Interviewer: This site mixes acidic side chains with tyrosines, small hydrophobic residues and exposed strand backbone, so a binder has to reconcile charge, packing and hydrogen bonding. The target is a HicB family antitoxin of a type II toxin-antitoxin system, from a candidate division KSB1 bacterium.

Its sequence is: MKLLTKEKDTAIFVPEKKMDVVVFRDDDQYTAYCPDLDLATAQDSPEAAIEDIILAIREYVEDYMKNFETYSKSPNRKQHLPLIQHIVSLKDDWELREIIEVRYGDIYIRSV

The starting antibody Fv, numbered sequentially along each chain, is: VH: QVQLQQSRAELARPGASVKMSCKASGYSYIHLFIQWVKQRPGQALEWIGYIRPYDGSTKNNQKFKDKATLTADKSSSTAYMQLSSLTSDDSAVYYCARGHRIFQYWGQGTTLTVSS VL: DIVLTQSPAILSVTPGDSVSLSCRASQSVLGFLHWYQQRSHESPRLLITYAHNLQSGIPSRFSGNGSGTDFTLNINSVETEDFGMYFCQQTLSSPPTFGGGTKLEIK

Designer: All the structures and outcomes here are computed predictions, with no experimental check. Each mutant is compared with the baseline, the best design up to that point.

Interviewer: Does light F32W make the association less stable?

Designer: Yes, it is predicted to be far less stable. Light Phe32 in CDR-L1 rests against target Asp38, Leu39 and Ala40. With tryptophan there is no reliable pose, perhaps because the larger ring lacks room beside that strand.

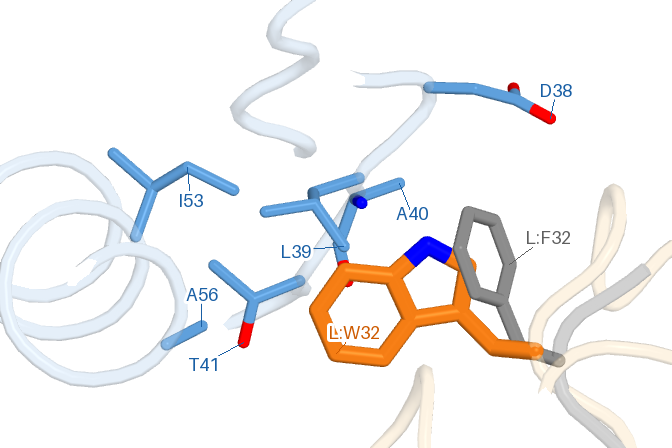
Light F32W near target Asp38, Leu39 and Ala40, with the old side chain gray, the new one orange and target residues blue. Here and below, any dashes link polar atoms that lie close in one sampled model; some don't hold up in repeat predictions, and the text doesn't count them.

Interviewer: Is heavy Y27F/light Y50W/light L54F a stronger or weaker binder?

Designer: Much weaker in the prediction, with no dependable pose. In CDR-L2, light Tyr50 nestles against target Leu39, Tyr60, Tyr71 and Arg77, while light Leu54 bonds to target Thr70 through its backbone. Heavy Tyr27 has no lasting contact. Disturbing the well-surrounded Tyr50 is a plausible cause, but the mutations aren't separated.

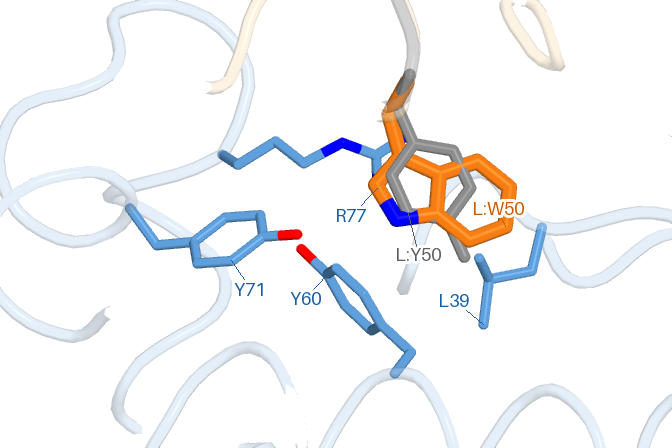
Light Y50W with target Leu39, Tyr60, Tyr71 and Arg77.

Interviewer: Does heavy I102R bind more tightly?

Designer: No, predicted binding is weaker, and the pose becomes uncertain. Heavy Ile102 in CDR-H3 lies against target Glu59 and Asp63, with a backbone hydrogen bond to Glu59. Arginine looks suited to those acids, but a compact, branched shape may matter more here than charge.

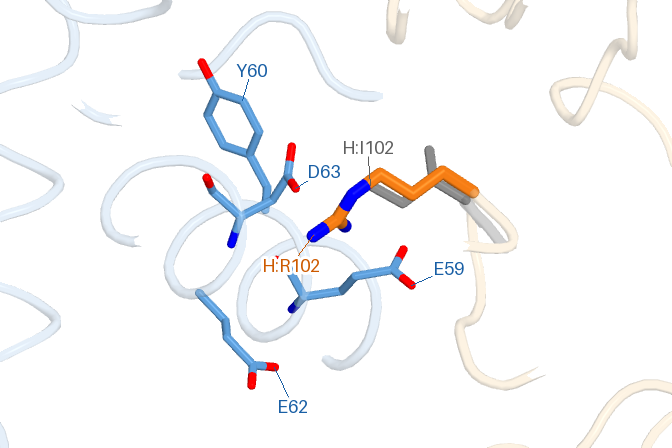
Heavy I102R, overlaid on the baseline pose, with target Glu59 and Asp63.

Interviewer: Does heavy R52A/light Y50F destabilize the complex?

Designer: Yes, severely, and the model settles on no pose. Heavy Arg52 in CDR-H2 only grazes target Leu55, and light Tyr50 loses just its hydroxyl. Either could matter, and the contacts don't explain so large a drop.

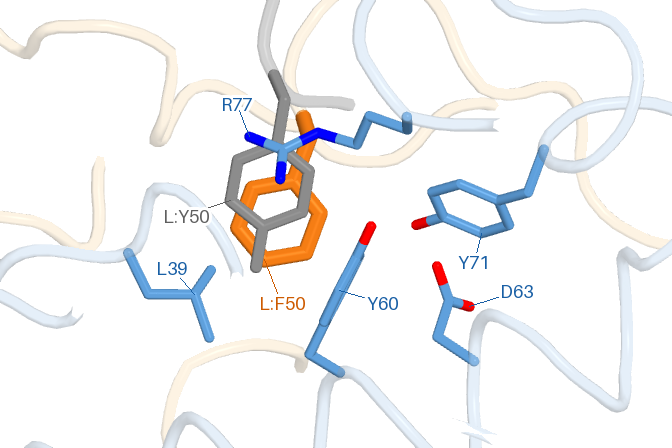
Light Y50F with target Leu39, Tyr60, Tyr71 and Arg77.

Interviewer: Is light Y50L/S94G stronger or weaker?

Designer: Far weaker, as modelled, without a trustworthy pose. Leucine replaces the ring lying among the target tyrosines, and glycine may loosen CDR-L3, where the light Ser94 backbone bonds to target Gln29. Each Tyr50 replacement has come with another mutation, so the case for tyrosine is only suggestive.

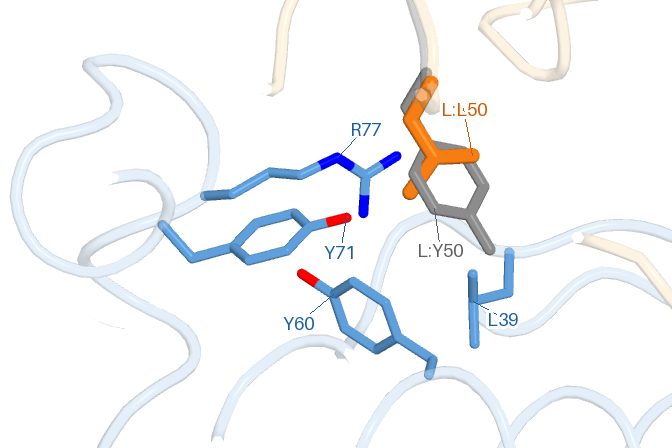
Light Y50L, overlaid on the baseline pose, with target Leu39, Tyr60, Tyr71 and Arg77.

Interviewer: Does light N53I tighten binding?

Designer: Yes, predicted binding is tighter, and this becomes the baseline. Light Asn53 in CDR-L2 touches target Tyr71 and hydrogen bonds to Ser74. Isoleucine gives up that bond and sits against target Thr70 and Tyr71, whose methyl group and ring probably suit a nonpolar neighbor. Elsewhere, heavy Arg101 gains contact with target Ala56, light Thr49 bonds to target Asp63, and light Ser94 pairs backbones with target Ala42.

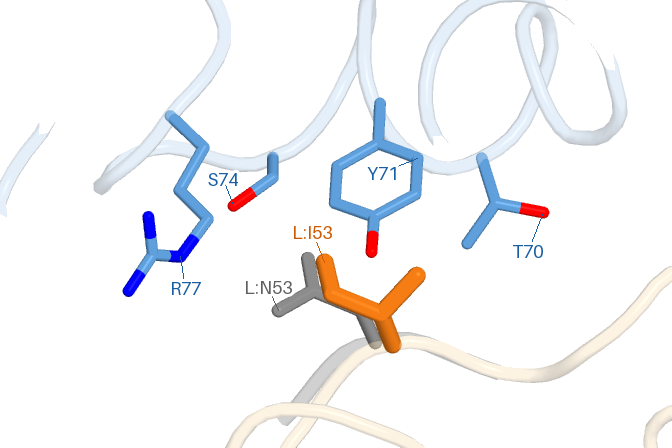
Light N53I with target Thr70, Tyr71 and Ser74.

Interviewer: Is the association less stable with heavy R101F/light S93E?

Designer: Yes, the computed stability falls sharply and no clear pose emerges. Heavy Arg101 in CDR-H3 bonds to the backbone of target Ala40, lies against Ala56 and uses its own backbone to bind Glu59. Phenylalanine has no side-chain donor to offer. Glutamate also replaces light Ser93, which bonds to target Gln29, so the blame may be shared.

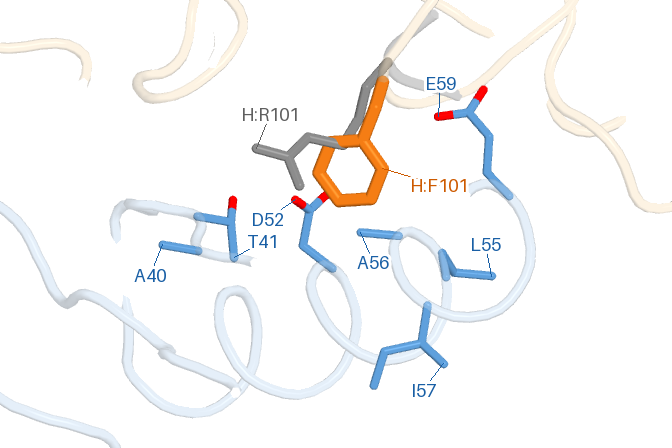
Heavy R101F, overlaid on the baseline pose, with target Ala40, Asp52, Ala56 and Glu59.

Interviewer: And light S94R, stronger or weaker?

Designer: Weaker, by prediction. The arginine keeps the backbone bond to target Gln29 and adds a hydrogen bond to Gln43 and a salt bridge to Asp44. But serine's backbone pairing with target Ala42 disappears, as does the bond from heavy Lys59 to target Gln43. The new contacts may simply displace useful ones.

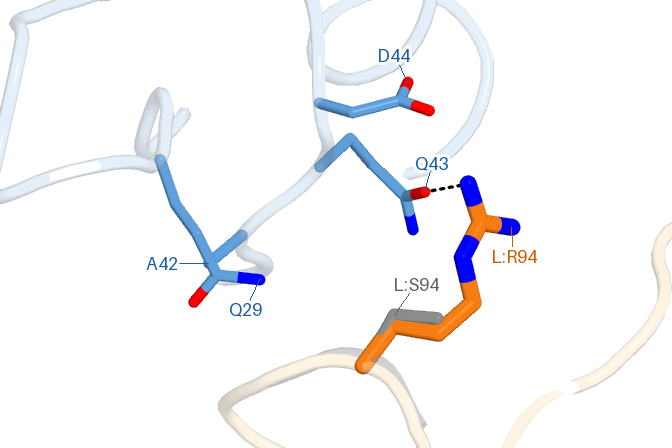
Light S94R with target Gln29, Ala42, Gln43 and Asp44.

Interviewer: Does light F32E/Q55R/S94R bind more tightly?

Designer: Yes, far more tightly in the model, and all three carry forward. Light Glu32 trades the ring's broad packing for contact with target Ala40 and a hydrogen bond to its backbone. Light Arg55 in CDR-L2 swaps a bond to target Asn67 for a salt bridge with Asp63. Light Arg94 bonds to target Gln43, giving up serine's backbone bonds.

Heavy Arg101 also gains a bond to target Thr41 and a salt bridge with Asp52. That comes despite lost bonds from heavy Lys59, heavy Tyr105 and light Thr49, and heavy Arg98 nearing the like-charged target Lys66. S94R hurts alone, so its partners or the combination presumably supply the gain.

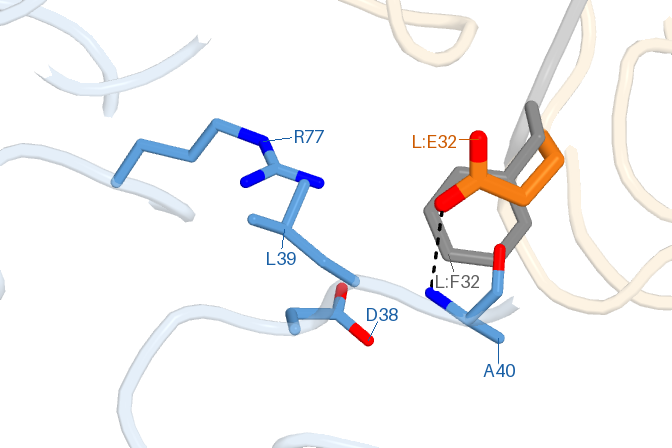
Light F32E with target Asp38, Leu39 and Ala40.

Interviewer: Does heavy I102H/light R55L make the complex less stable?

Designer: Yes, much less stable in the prediction. Histidine only brushes target Glu59 and Asp63, losing isoleucine's packing and backbone bond. Leucine forfeits the salt bridge to Asp63 and hardly reaches the target. Both loosen contact with the same helix, which small gains elsewhere apparently cannot offset.

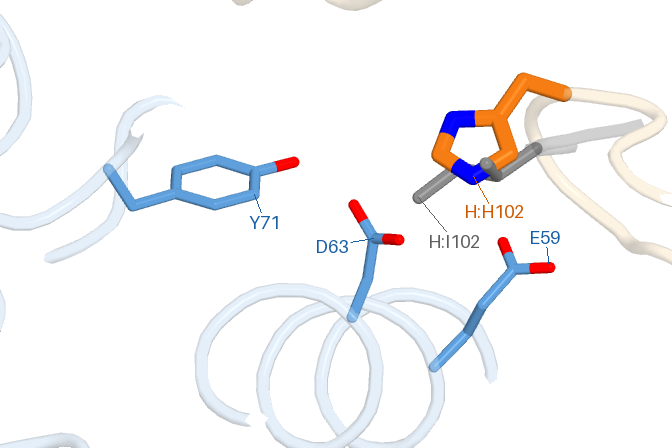
Heavy I102H with target Glu59 and Asp63.

Interviewer: Is heavy R101Q a stronger or weaker binder?

Designer: The model has it far weaker, with no convincing pose. Heavy Arg101 now links target Ala40 and Thr41 on the strand to Asp52, Ala56 and Glu59 on the helix. Glutamine can donate hydrogen bonds, but it probably lacks the necessary reach and charge.

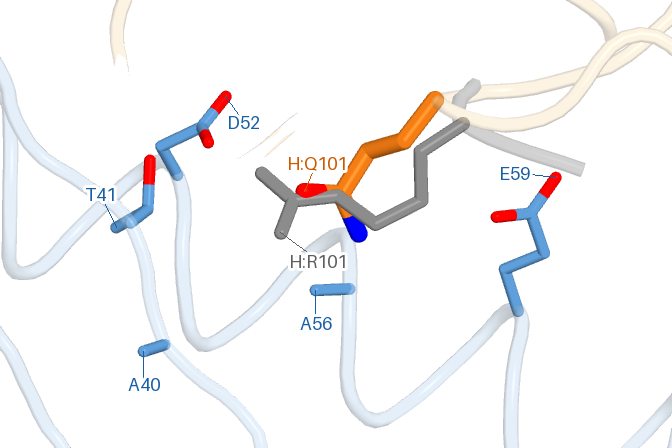
Heavy R101Q, overlaid on the baseline pose, with target Ala40, Thr41, Asp52, Ala56 and Glu59.

Interviewer: Does heavy R101Y give tighter binding?

Designer: No, expected binding is far weaker, and the pose is again unresolved. Tyrosine has length and a hydroxyl, but cannot form a salt bridge with target Asp52. Together with the glutamine result, this suggests the groove needs arginine's flexible stem and charged, hydrogen-donating tip.

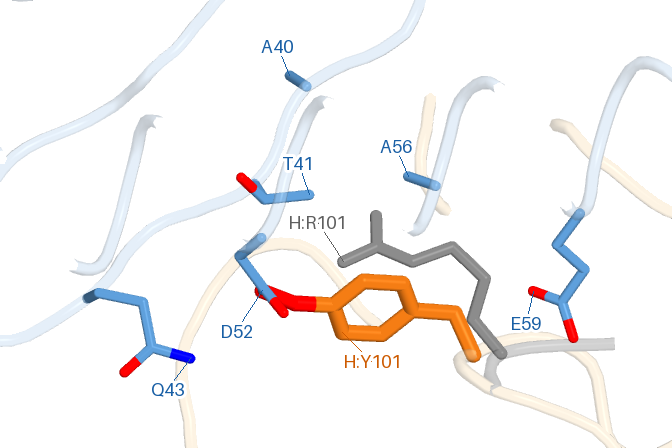
Heavy R101Y with target Ala40, Thr41, Asp52, Ala56 and Glu59.

Interviewer: Does heavy Y29D/light H52M destabilize the association?

Designer: No, it is predicted to become more stable, and both mutations join the baseline. Heavy position 29 in CDR-H1 has no persistent target contact with either residue. In CDR-L2, methionine leans on target Asn76 where histidine made a hydrogen bond.

Elsewhere, heavy His31 meets target Arg58, light Leu54 regains its backbone bond to target Thr70, and light Arg94 forms a salt bridge with target Asp52. Heavy Arg98 also stops crowding target Lys66. The benefit may be indirect, and neither mutation can claim it alone.

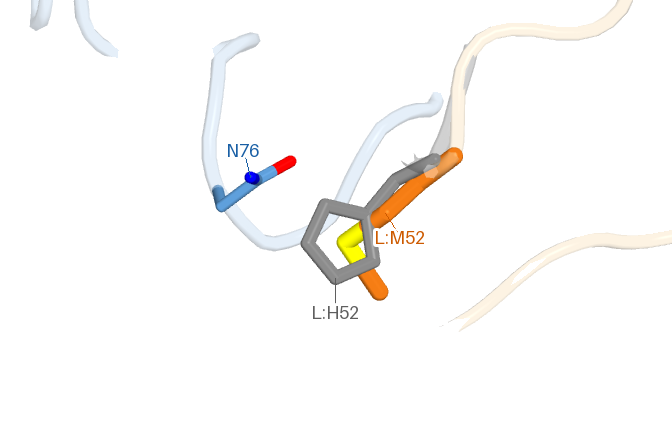
Light H52M with target Asn76.

Interviewer: Is light R55Q stronger or weaker?

Designer: Neither; it is predicted to be about on par, so arginine stays. Restoring glutamine exchanges the salt bridge with target Asp63 for a bond to Asn67. Heavy Tyr105, light Thr49 and the light Ser56 backbone gain bonds to target Lys66, Tyr71 and Asn67, respectively. The arrangements seem interchangeable, which points toward light Glu32 in the earlier triple mutant, though it is never tested alone.

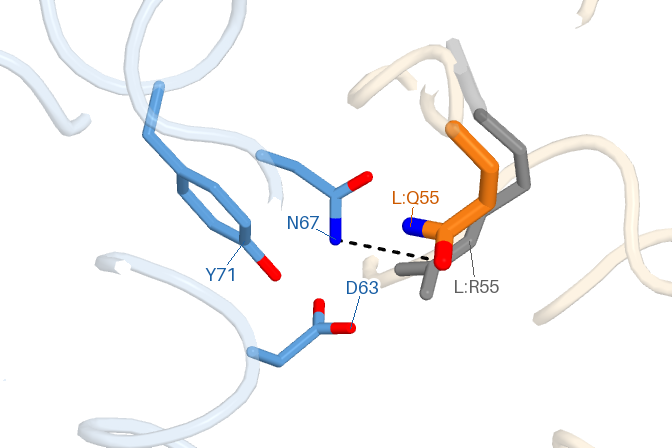
Light R55Q with target Asp63, Asn67 and Tyr71.

Interviewer: Does heavy G99L/light L92F bind more tightly?

Designer: No, modelled binding is much weaker. Light Leu92 in CDR-L3 rests on target Ala40 and Thr41 and pairs backbones with Ala42. Phenylalanine touches target Thr31 and Ala40 but loses that pairing. Heavy position 99 only skims target Glu59 either way, yet neighboring heavy His100 and Ile102 lose their packing against target Ala56 and Glu59, respectively. Added bulk may unseat either loop, despite new contacts at the edges.

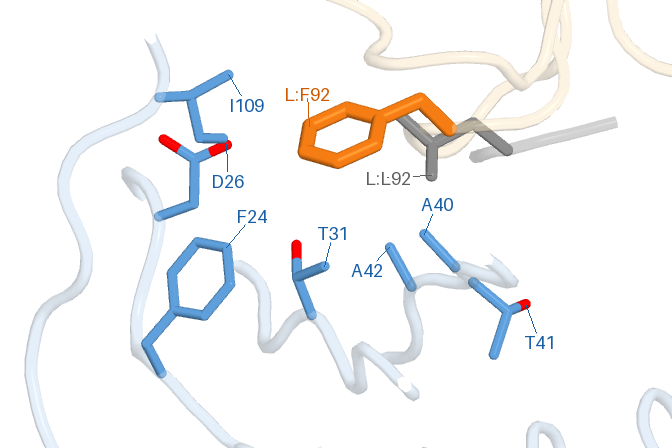
Light L92F with target Thr31, Ala40, Thr41 and Ala42.

Interviewer: Does light M52S make the association less stable?

Designer: No, predicted stability is about the same, and methionine stays. Serine scarcely reaches target Asn76, so methionine's packing there seems to contribute little.

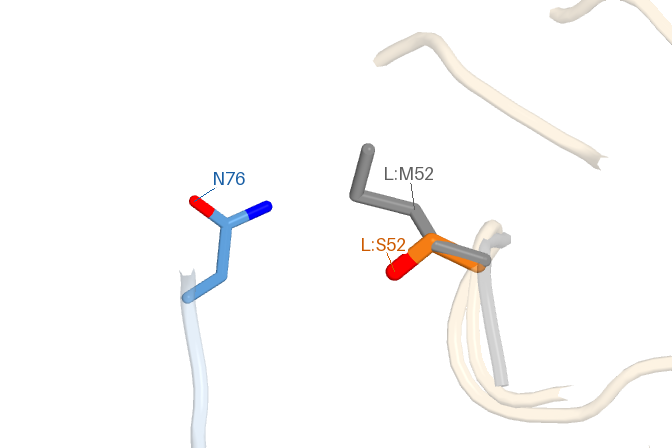
Light M52S with target Asn76.

Interviewer: Which design comes out best overall?

Designer: The one carrying heavy Y29D and light F32E/H52M/N53I/Q55R/S94R. It is predicted to bind far better than the start, with a confidently modelled interface.

Its sequence is: VH: QVQLQQSRAELARPGASVKMSCKASGYSDIHLFIQWVKQRPGQALEWIGYIRPYDGSTKNNQKFKDKATLTADKSSSTAYMQLSSLTSDDSAVYYCARGHRIFQYWGQGTTLTVSS VL: DIVLTQSPAILSVTPGDSVSLSCRASQSVLGELHWYQQRSHESPRLLITYAMILRSGIPSRFSGNGSGTDFTLNINSVETEDFGMYFCQQTLSRPPTFGGGTKLEIK

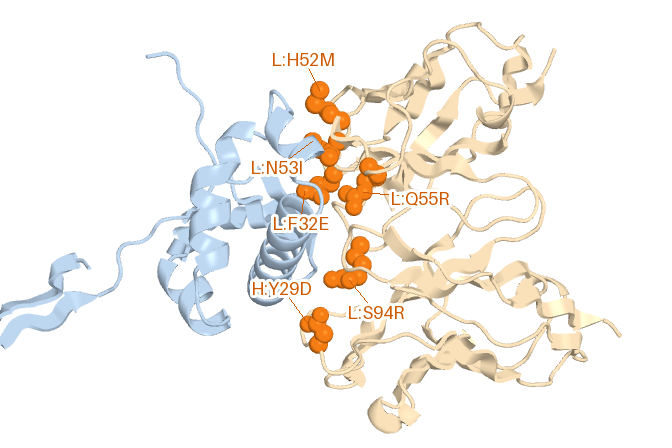
The final complex, with the target pale blue, the binder pale orange and side chains that differ from the start as orange spheres.

Interviewer: So what does this target want from a binder?

Designer: The predictions favor arginine at heavy 101, spanning the target strand at Ala40 and Thr41 and the helix at Asp52. Heavy His100 and Ile102 flank it, and all of them grip target Glu59 through their backbones. Along the strand, the favored design has a hydrogen-bond acceptor at light 32, leucine at light 92 and serine at light 93. Near the target tyrosines, it keeps light Tyr50 and benefits from a branched, nonpolar side chain at light 53.

Light 55 accepts arginine or glutamine, light 52 accepts methionine or serine, and light Arg94 appears to depend on context. The predictions argue against replacing heavy Arg101, putting tryptophan at light 32 and, less conclusively, altering light Tyr50 or enlarging heavy 99 and light 92. They also caution against adding positive charge merely because target acids are nearby, especially where it displaces close packing or backbone hydrogen bonds.